Scientist: The target is a muconolactone isomerase domain-containing protein from the Bacteroidota/Chlorobiota group: MASPQLYMAELDLPVPFTQEFISLIPAQRLAIGKLMTAGAVLSISVAADRSKAWTIISAKSEEQAREIISKFPISNMIRYTLRPLFVHETVDMGLPKMSMN

The starting design is an 84-residue minibinder: SRLAVVIDIVADINNAPSDRTATEDLKALVGYLKQTEDDGDDDEEELRRLERLIRRAIRATRNPAVIRALRRLLRLVRRRLRRQ

Predicted structure:
Amino acid sequence: MASPQLYMAELDLPVPFTQEFISLIPAQRLAIGKLMTAGAVLSISVAADRSKAWTIISAKSEEQAREIISKFPISNMIRYTLRPLFVHETVDMGLPKMSMN
Amino acid sequence: SRLAVVIDIVADINNAPSDRTATEDLKALVGYLKQTEDDGDDDEEELRRLERLIRRAIRATRNPAVIRALRRLLRLVRRRLRRQ
């Protein structure tokens, strides 16, 4: 039984956004929020030009990570790559969390 | 909220790669606001924030086509505000 692995998913977003893609974003944000609460998604970032998003997924295997992505509301409108991560570190500012990034 | 995506895109409109991309983004937002007009879950504070963001973008933008697209979006937001 293997420990969860971290994967960097790089998503290619349609640019410019279409009305169809925008209409899925509220559902996508809700789905990501649930995954963050469950610990399956550790972070999400979107490029300033909105052409790419990066999300770190905690999964038992690449196959499980792909299954998670396949359930994104936007999954049929994006392409993506997965790369397993050897190291993931994030800043700890040493201050209490204030309900923000 | 459904307005959050609109707010995020308008707030970032000055970082669009080109005026053509900005115009296409704004056209998609107009379609989205029309599509969701009857949903009835708009947050008045978010609508007022969006109105302010659009007005700021109009002042900061020189391209007439982008300004026209922003004004079209502004009219839709103001229409929703009147329904509050």

Where do they meet?

Colleague: The binder's first two helices cover a target patch containing Pro16, Phe17, Ile22, Ile25 and Pro26, bordered by Gln19, Arg29 and Arg50. None of these binders has been made or tested; every structure and binding effect is predicted.

Scientist: D12A replaces the binder's Asp12 in helix 1, which forms a salt bridge with target Arg50. Would it improve our starting design?

Colleague: Yes, a predicted improvement, making it the current lead. Ala12 only grazes Arg50, and binder Val5 shifts from target Ile22 to Pro26. Perhaps the bridge does not repay the cost of stripping water from aspartate.

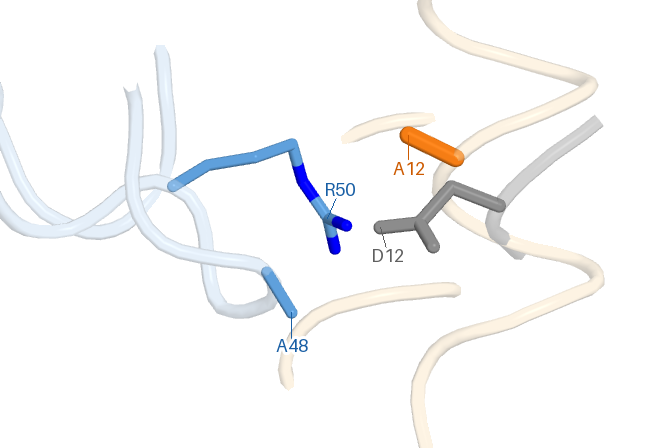
D12A is shown with the old side chain gray, the new one orange, and target Ala48 and Arg50 blue. Only one of the repeated predictions is pictured each time, with dashes for its possible hydrogen bonds; the description keeps to bonds found in a majority of the models.

Scientist: Y32E changes a helix 2 tyrosine resting on target Ile22 and Ser23. Is binding stronger or weaker?

Colleague: Weaker, by prediction. Glu32 reaches the same residues, but a charged carboxylate probably covers the nonpolar Ile22 less well than an aromatic ring does.

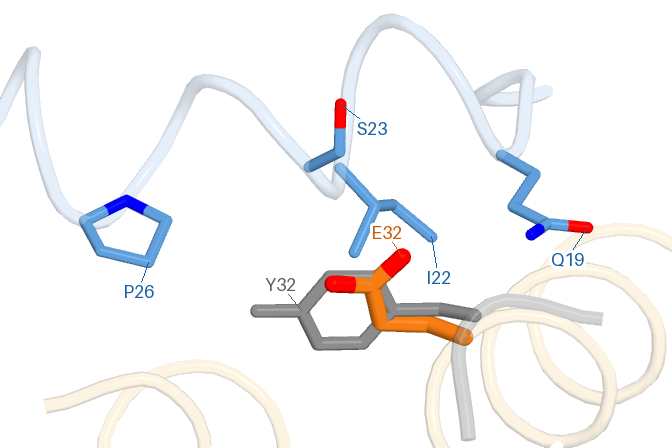
Y32E is shown with target Gln19, Ile22, Ser23 and Pro26.

Scientist: A28Q replaces a helix 2 alanine lying against target Thr18. Which way does binding move?

Colleague: Sharply downward in the prediction, with no reliable bound arrangement. The fit there may leave room for little beyond a methyl group.

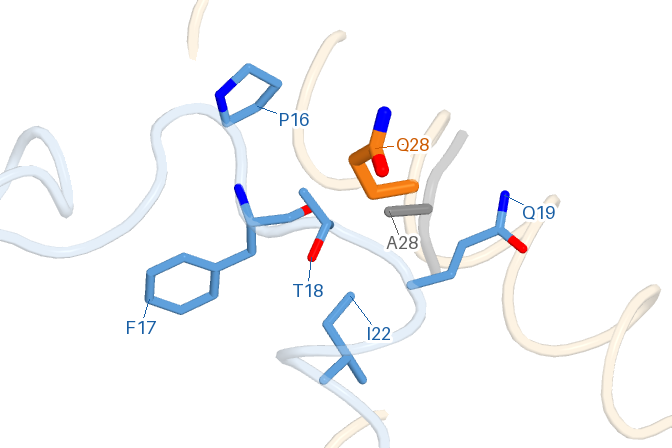
A28Q appears beside target Phe17, Thr18 and Gln19.

Scientist: V5Y changes the helix 1 valine touching target Ile25 and Pro26. Would this candidate improve on the current lead?

Colleague: No, a large predicted setback. The binder cannot be placed with confidence, possibly because the ring is too bulky for valine's space.

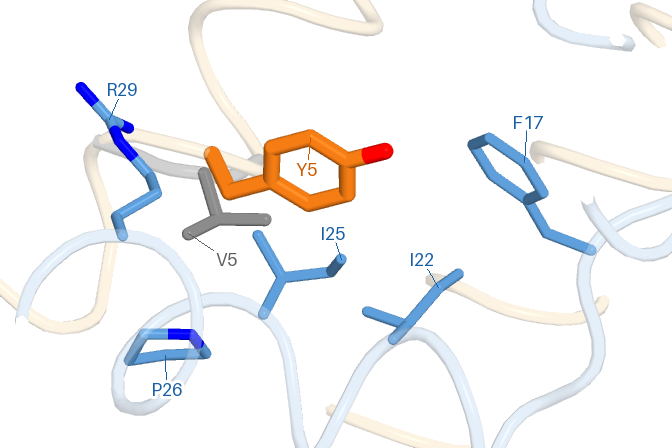
V5Y is drawn with target Ile22, Ile25, Pro26 and Arg29.

Scientist: D8V replaces the helix 1 aspartate that pairs with target Arg29. Stronger or weaker?

Colleague: Much weaker, as computed, and the binder's position becomes uncertain. Valine cannot balance arginine's charge, so the lost salt bridge is a likely cause.

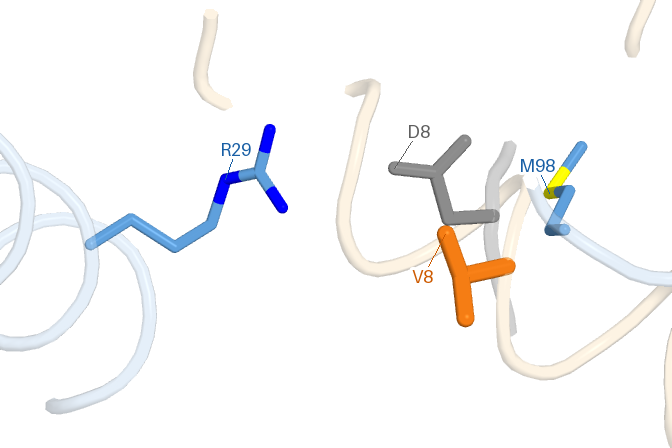
D8V is shown with target Arg29 and Met98.

Scientist: A28E returns to the binder's alanine against target Thr18. What is the direction of any change?

Colleague: Predicted binding falls steeply, without a dependable pose. Since neutral glutamine also fares badly, size seems a better explanation than charge alone.

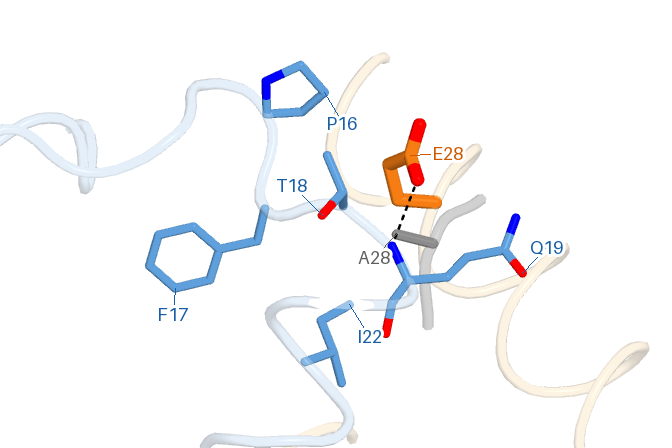
A28E appears beside target Phe17, Thr18 and Gln19.

Scientist: E24R changes a helix 2 glutamate lying on target Pro16. Would switching to it help?

Colleague: No, a major setback is predicted. There is no trustworthy complex to inspect, though reversing the charge may be unfavorable at a site bearing arginines.

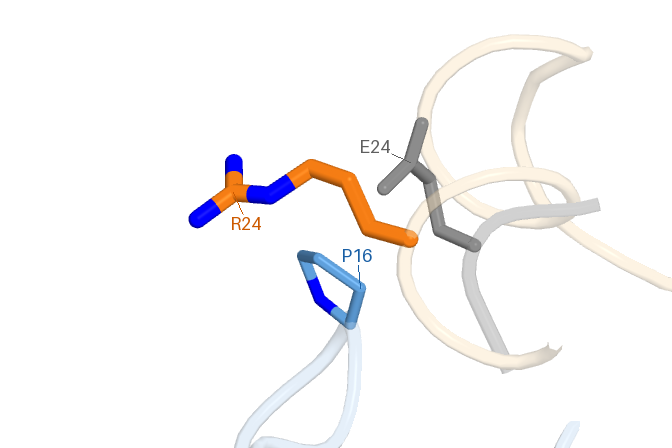
E24R is drawn with target Pro16.

Scientist: V5A shortens the binder's valine on target Ile25 and Pro26. Stronger or weaker?

Colleague: Weaker, the model says. Ala5 keeps Ile25 but loses Pro26, suggesting that it underfills the space.

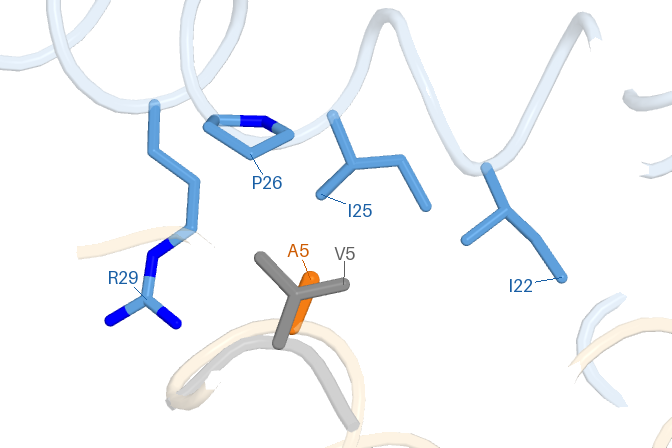
V5A is shown with target Ile22, Ile25, Pro26 and Arg29.

Scientist: V5L lengthens that same side chain beside target Ile25 and Pro26. Which way does binding go?

Colleague: Far downward, by prediction, with no convincing placement. Leucine is hydrophobic too, so the position apparently depends on valine's size and branching.

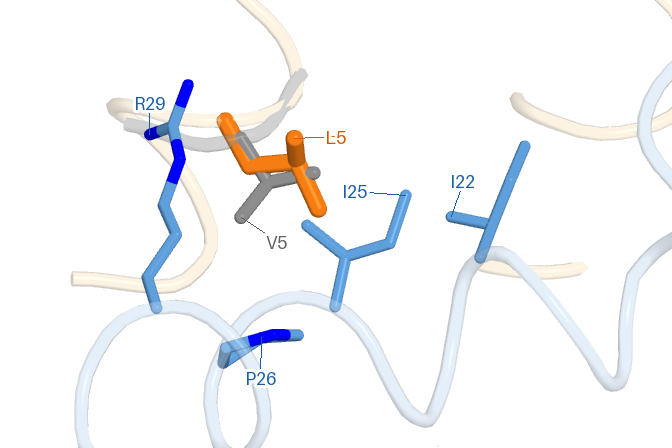
V5L is shown with target Ile22, Ile25, Pro26 and Arg29.

Scientist: R2P replaces an arginine at the start of helix 1 that just brushes target Pro26. Would it improve the current lead?

Colleague: No, it is predicted to be a lateral change, and it is not kept. Pro2 has no lasting target contact, while binder Asp25 gains packing against target Phe17. The arginine probably contributes little.

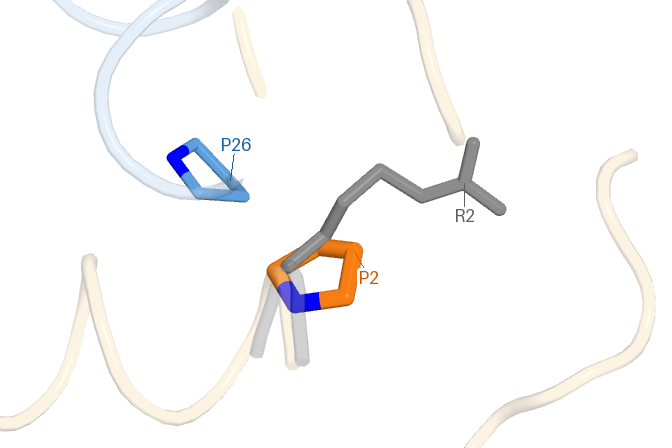
R2P appears with target Pro26.

Scientist: D25G removes a helix 2 side chain that hydrogen-bonds to the target's Phe17 backbone and forms a salt bridge with its Arg50. Stronger or weaker?

Colleague: Far weaker in the model, which finds no secure pose. Glycine can make neither side-chain interaction, and its flexibility may also loosen the helix.

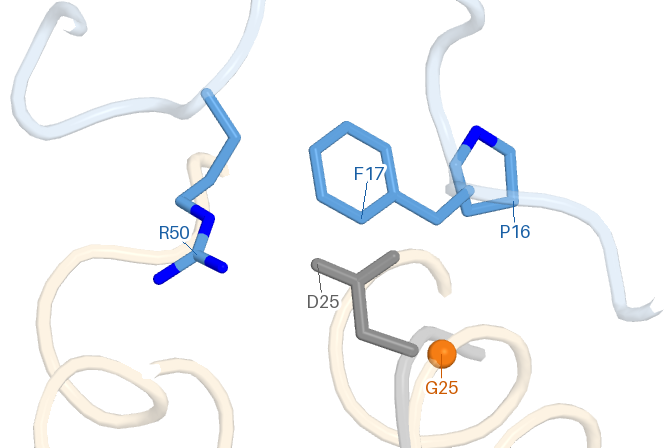
D25G is drawn with target Pro16, Phe17 and Arg50.

Scientist: G31H changes a helix 2 glycine whose backbone hydrogen-bonds to target Gln19. In which direction does binding shift?

Colleague: Downward, as predicted. His31 rests against Gln19, but the hydrogen bond is gone, perhaps because the ring keeps Gln19 away from the binder's backbone.

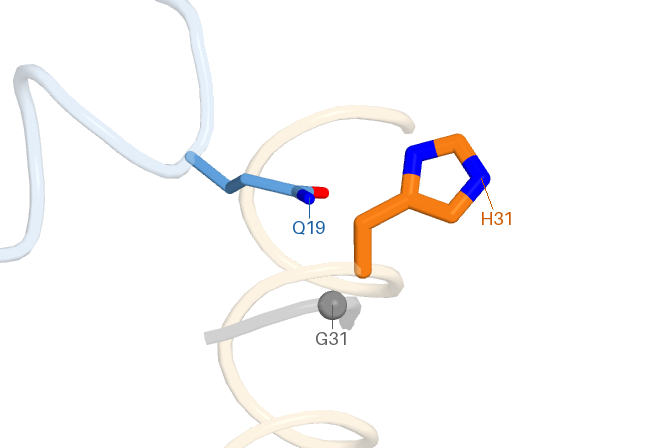
G31H is shown with target Gln19.

Scientist: T21N replaces a helix 2 threonine in faint contact with target Asp49 and Arg50. Would adopting it help?

Colleague: Yes, a predicted improvement, and it joins D12A in the current lead. Asn21 lies against target Val15 and Pro16. Binder Asp19 gains packing with target Asp49, and binder Asp25 with target Phe17. These gains seem to outweigh losing the hydrogen bond between binder Gly31 and target Gln19.

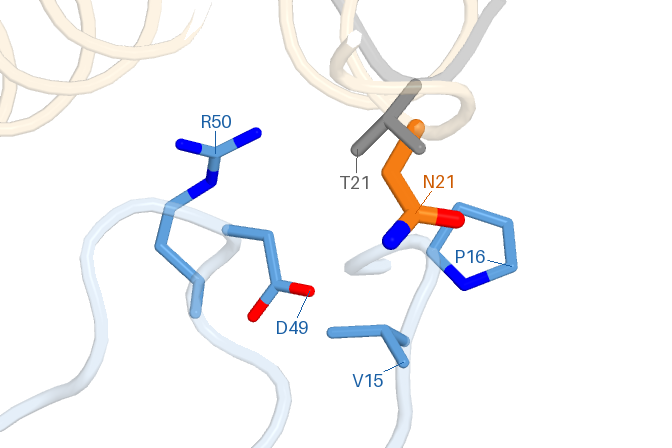
T21N appears with target Val15, Pro16, Asp49 and Arg50.

Scientist: D8L revisits the binder's aspartate paired with target Arg29. Stronger or weaker?

Colleague: Weaker, as modelled. Leu8 still touches Arg29, but without a salt bridge. Together with valine's result, that suggests nonpolar contact cannot replace the charge pairing.

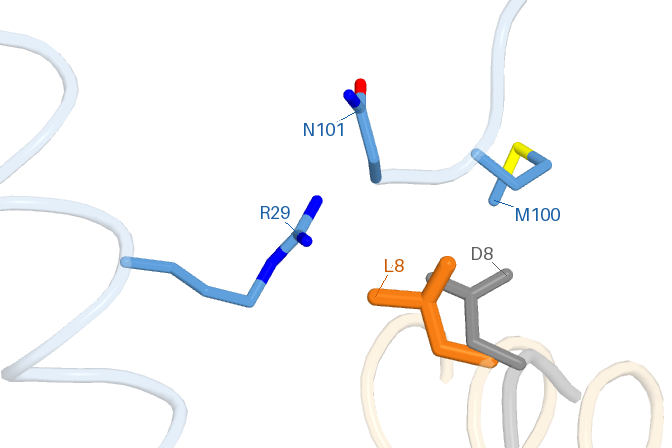
D8L is drawn with target Arg29, Met100 and Asn101.

Scientist: A22M enlarges a helix 2 alanine that skims target Arg50. Which way does binding move?

Colleague: Steeply downward in the prediction. Met22 also only skims Arg50, so the contacts do not explain the drop.

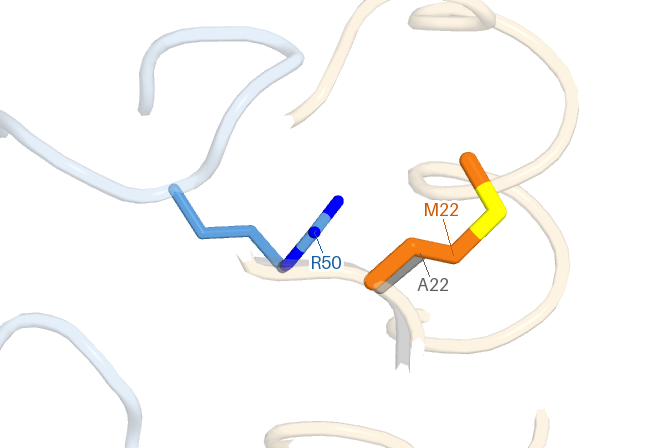
A22M is shown with target Arg50.

Scientist: D25E lengthens the binder's aspartate that touches target Phe17, hydrogen-bonds to its backbone and pairs with target Arg50. Would this candidate improve on the current lead?

Colleague: Yes, a large predicted improvement, and the mutation is carried forward. Glu25 keeps those interactions and adds target Pro16, so the extra methylene probably gives it a better reach. Binder Ala12 now rests on Arg50, and binder Gly31 regains its bond to target Gln19. Meanwhile, the binder's Ile9 and Ile13 lose packing against Arg50, as does its Asp19 against target Asp49.

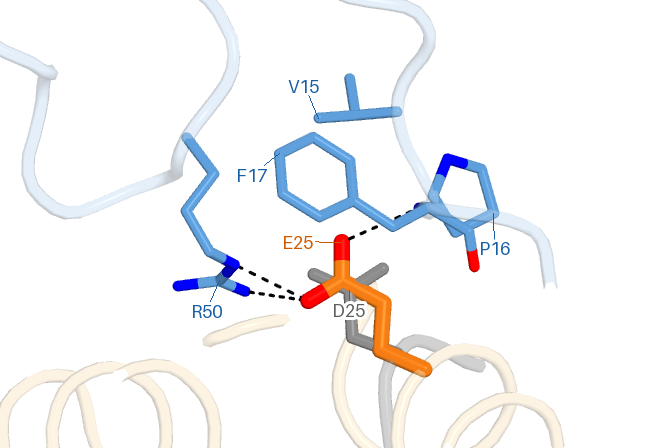
D25E appears with target Val15, Pro16, Phe17 and Arg50.

Scientist: A12Q changes that helix 1 alanine resting on target Arg50. Stronger or weaker?

Colleague: Weaker, by prediction. Gln12 trades Arg50 for contact with target Ala48 and a hydrogen bond to its backbone. Alanine outdoes both aspartate and glutamine, suggesting that a small nonpolar group fits better here.

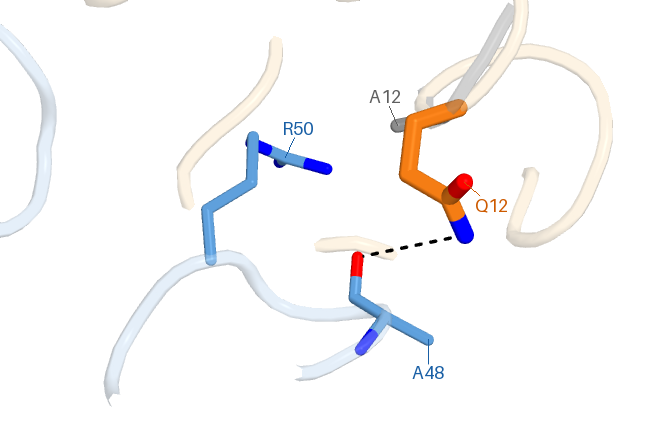
A12Q is drawn with target Ala48 and Arg50.

Scientist: V5A comes up on this lead, where the binder's valine touches target Ile25, Pro26 and Arg29. What direction does binding take?

Colleague: Downward in the model. Ala5 retains only Ile25, and although binder Arg2 settles against Pro26, that apparently fails to compensate.

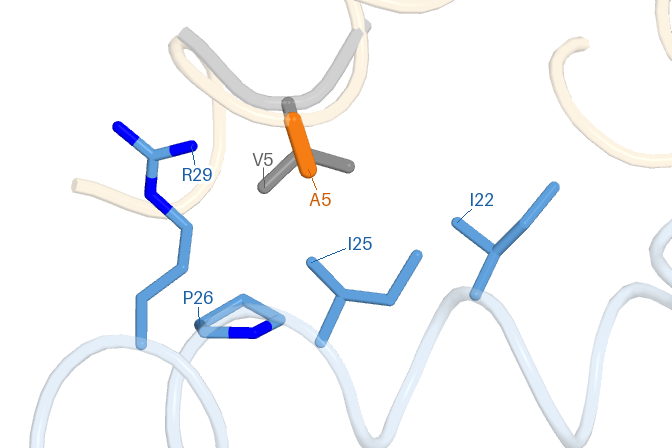
V5A appears with target Ile22, Ile25, Pro26 and Arg29.

Scientist: I13P replaces a helix 1 isoleucine that lightly touches target Arg50. Would the swap help?

Colleague: No, a predicted setback. Pro13 makes no persistent contact. Binder Val5 exchanges target Pro26 and Arg29 for Ile22, binder Ile9 replaces Ala12 against Arg50, and binder Asn15 meets target Ala48. Proline lacks the amide hydrogen used in helical bonding, so it may distort helix 1.

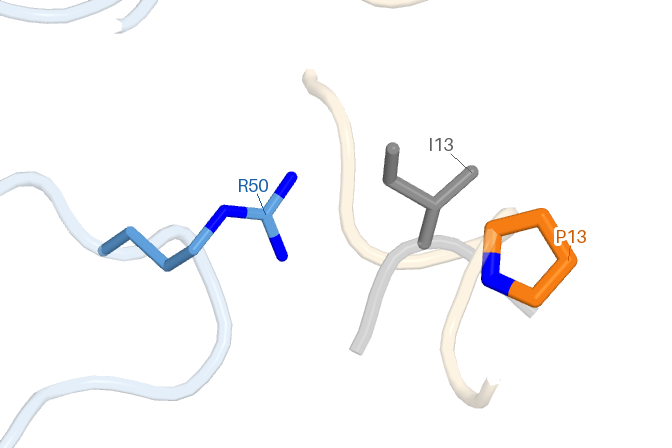
I13P is shown with target Arg50.

Scientist: Which candidate is best overall?

Colleague: The one carrying D12A, T21N and D25E, which has a confidently modelled interface and is predicted to bind far better than the start: SRLAVVIDIVAAINNAPSDRNATEELKALVGYLKQTEDDGDDDEEELRRLERLIRRAIRATRNPAVIRALRRLLRLVRRRLRRQ

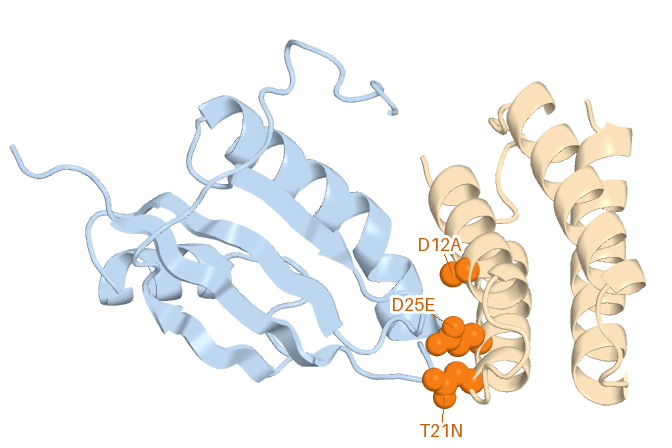
The final complex shows the target in pale blue and the binder in pale orange, with the mutated side chains as orange spheres.

Scientist: What does this target want from a binder?

Colleague: The predictions favor acids facing its arginines: binder Asp8 for target Arg29, and binder Glu25, supported by Asp19, for target Arg50. Glu25 also engages the target's Pro16 and Phe17, with binder Asn21 and Glu24 alongside on Pro16.

The target's nonpolar patch is covered by the binder's Val5, Ile9, Leu29 and Tyr32. Valine is preferred at 5 and the aromatic ring over an acid at 32, while the case for Ile9 and Leu29 rests on contacts alone. Small residues suit binder positions 12, 28 and 31, and the binder's Gly31 and Gln35 hydrogen-bond to target Gln19.

The predictions argue against resizing the binder's Val5, adding bulk at 12, 22, 28 or 31, placing proline at 13, or giving up the acids at 8, 24 and 25.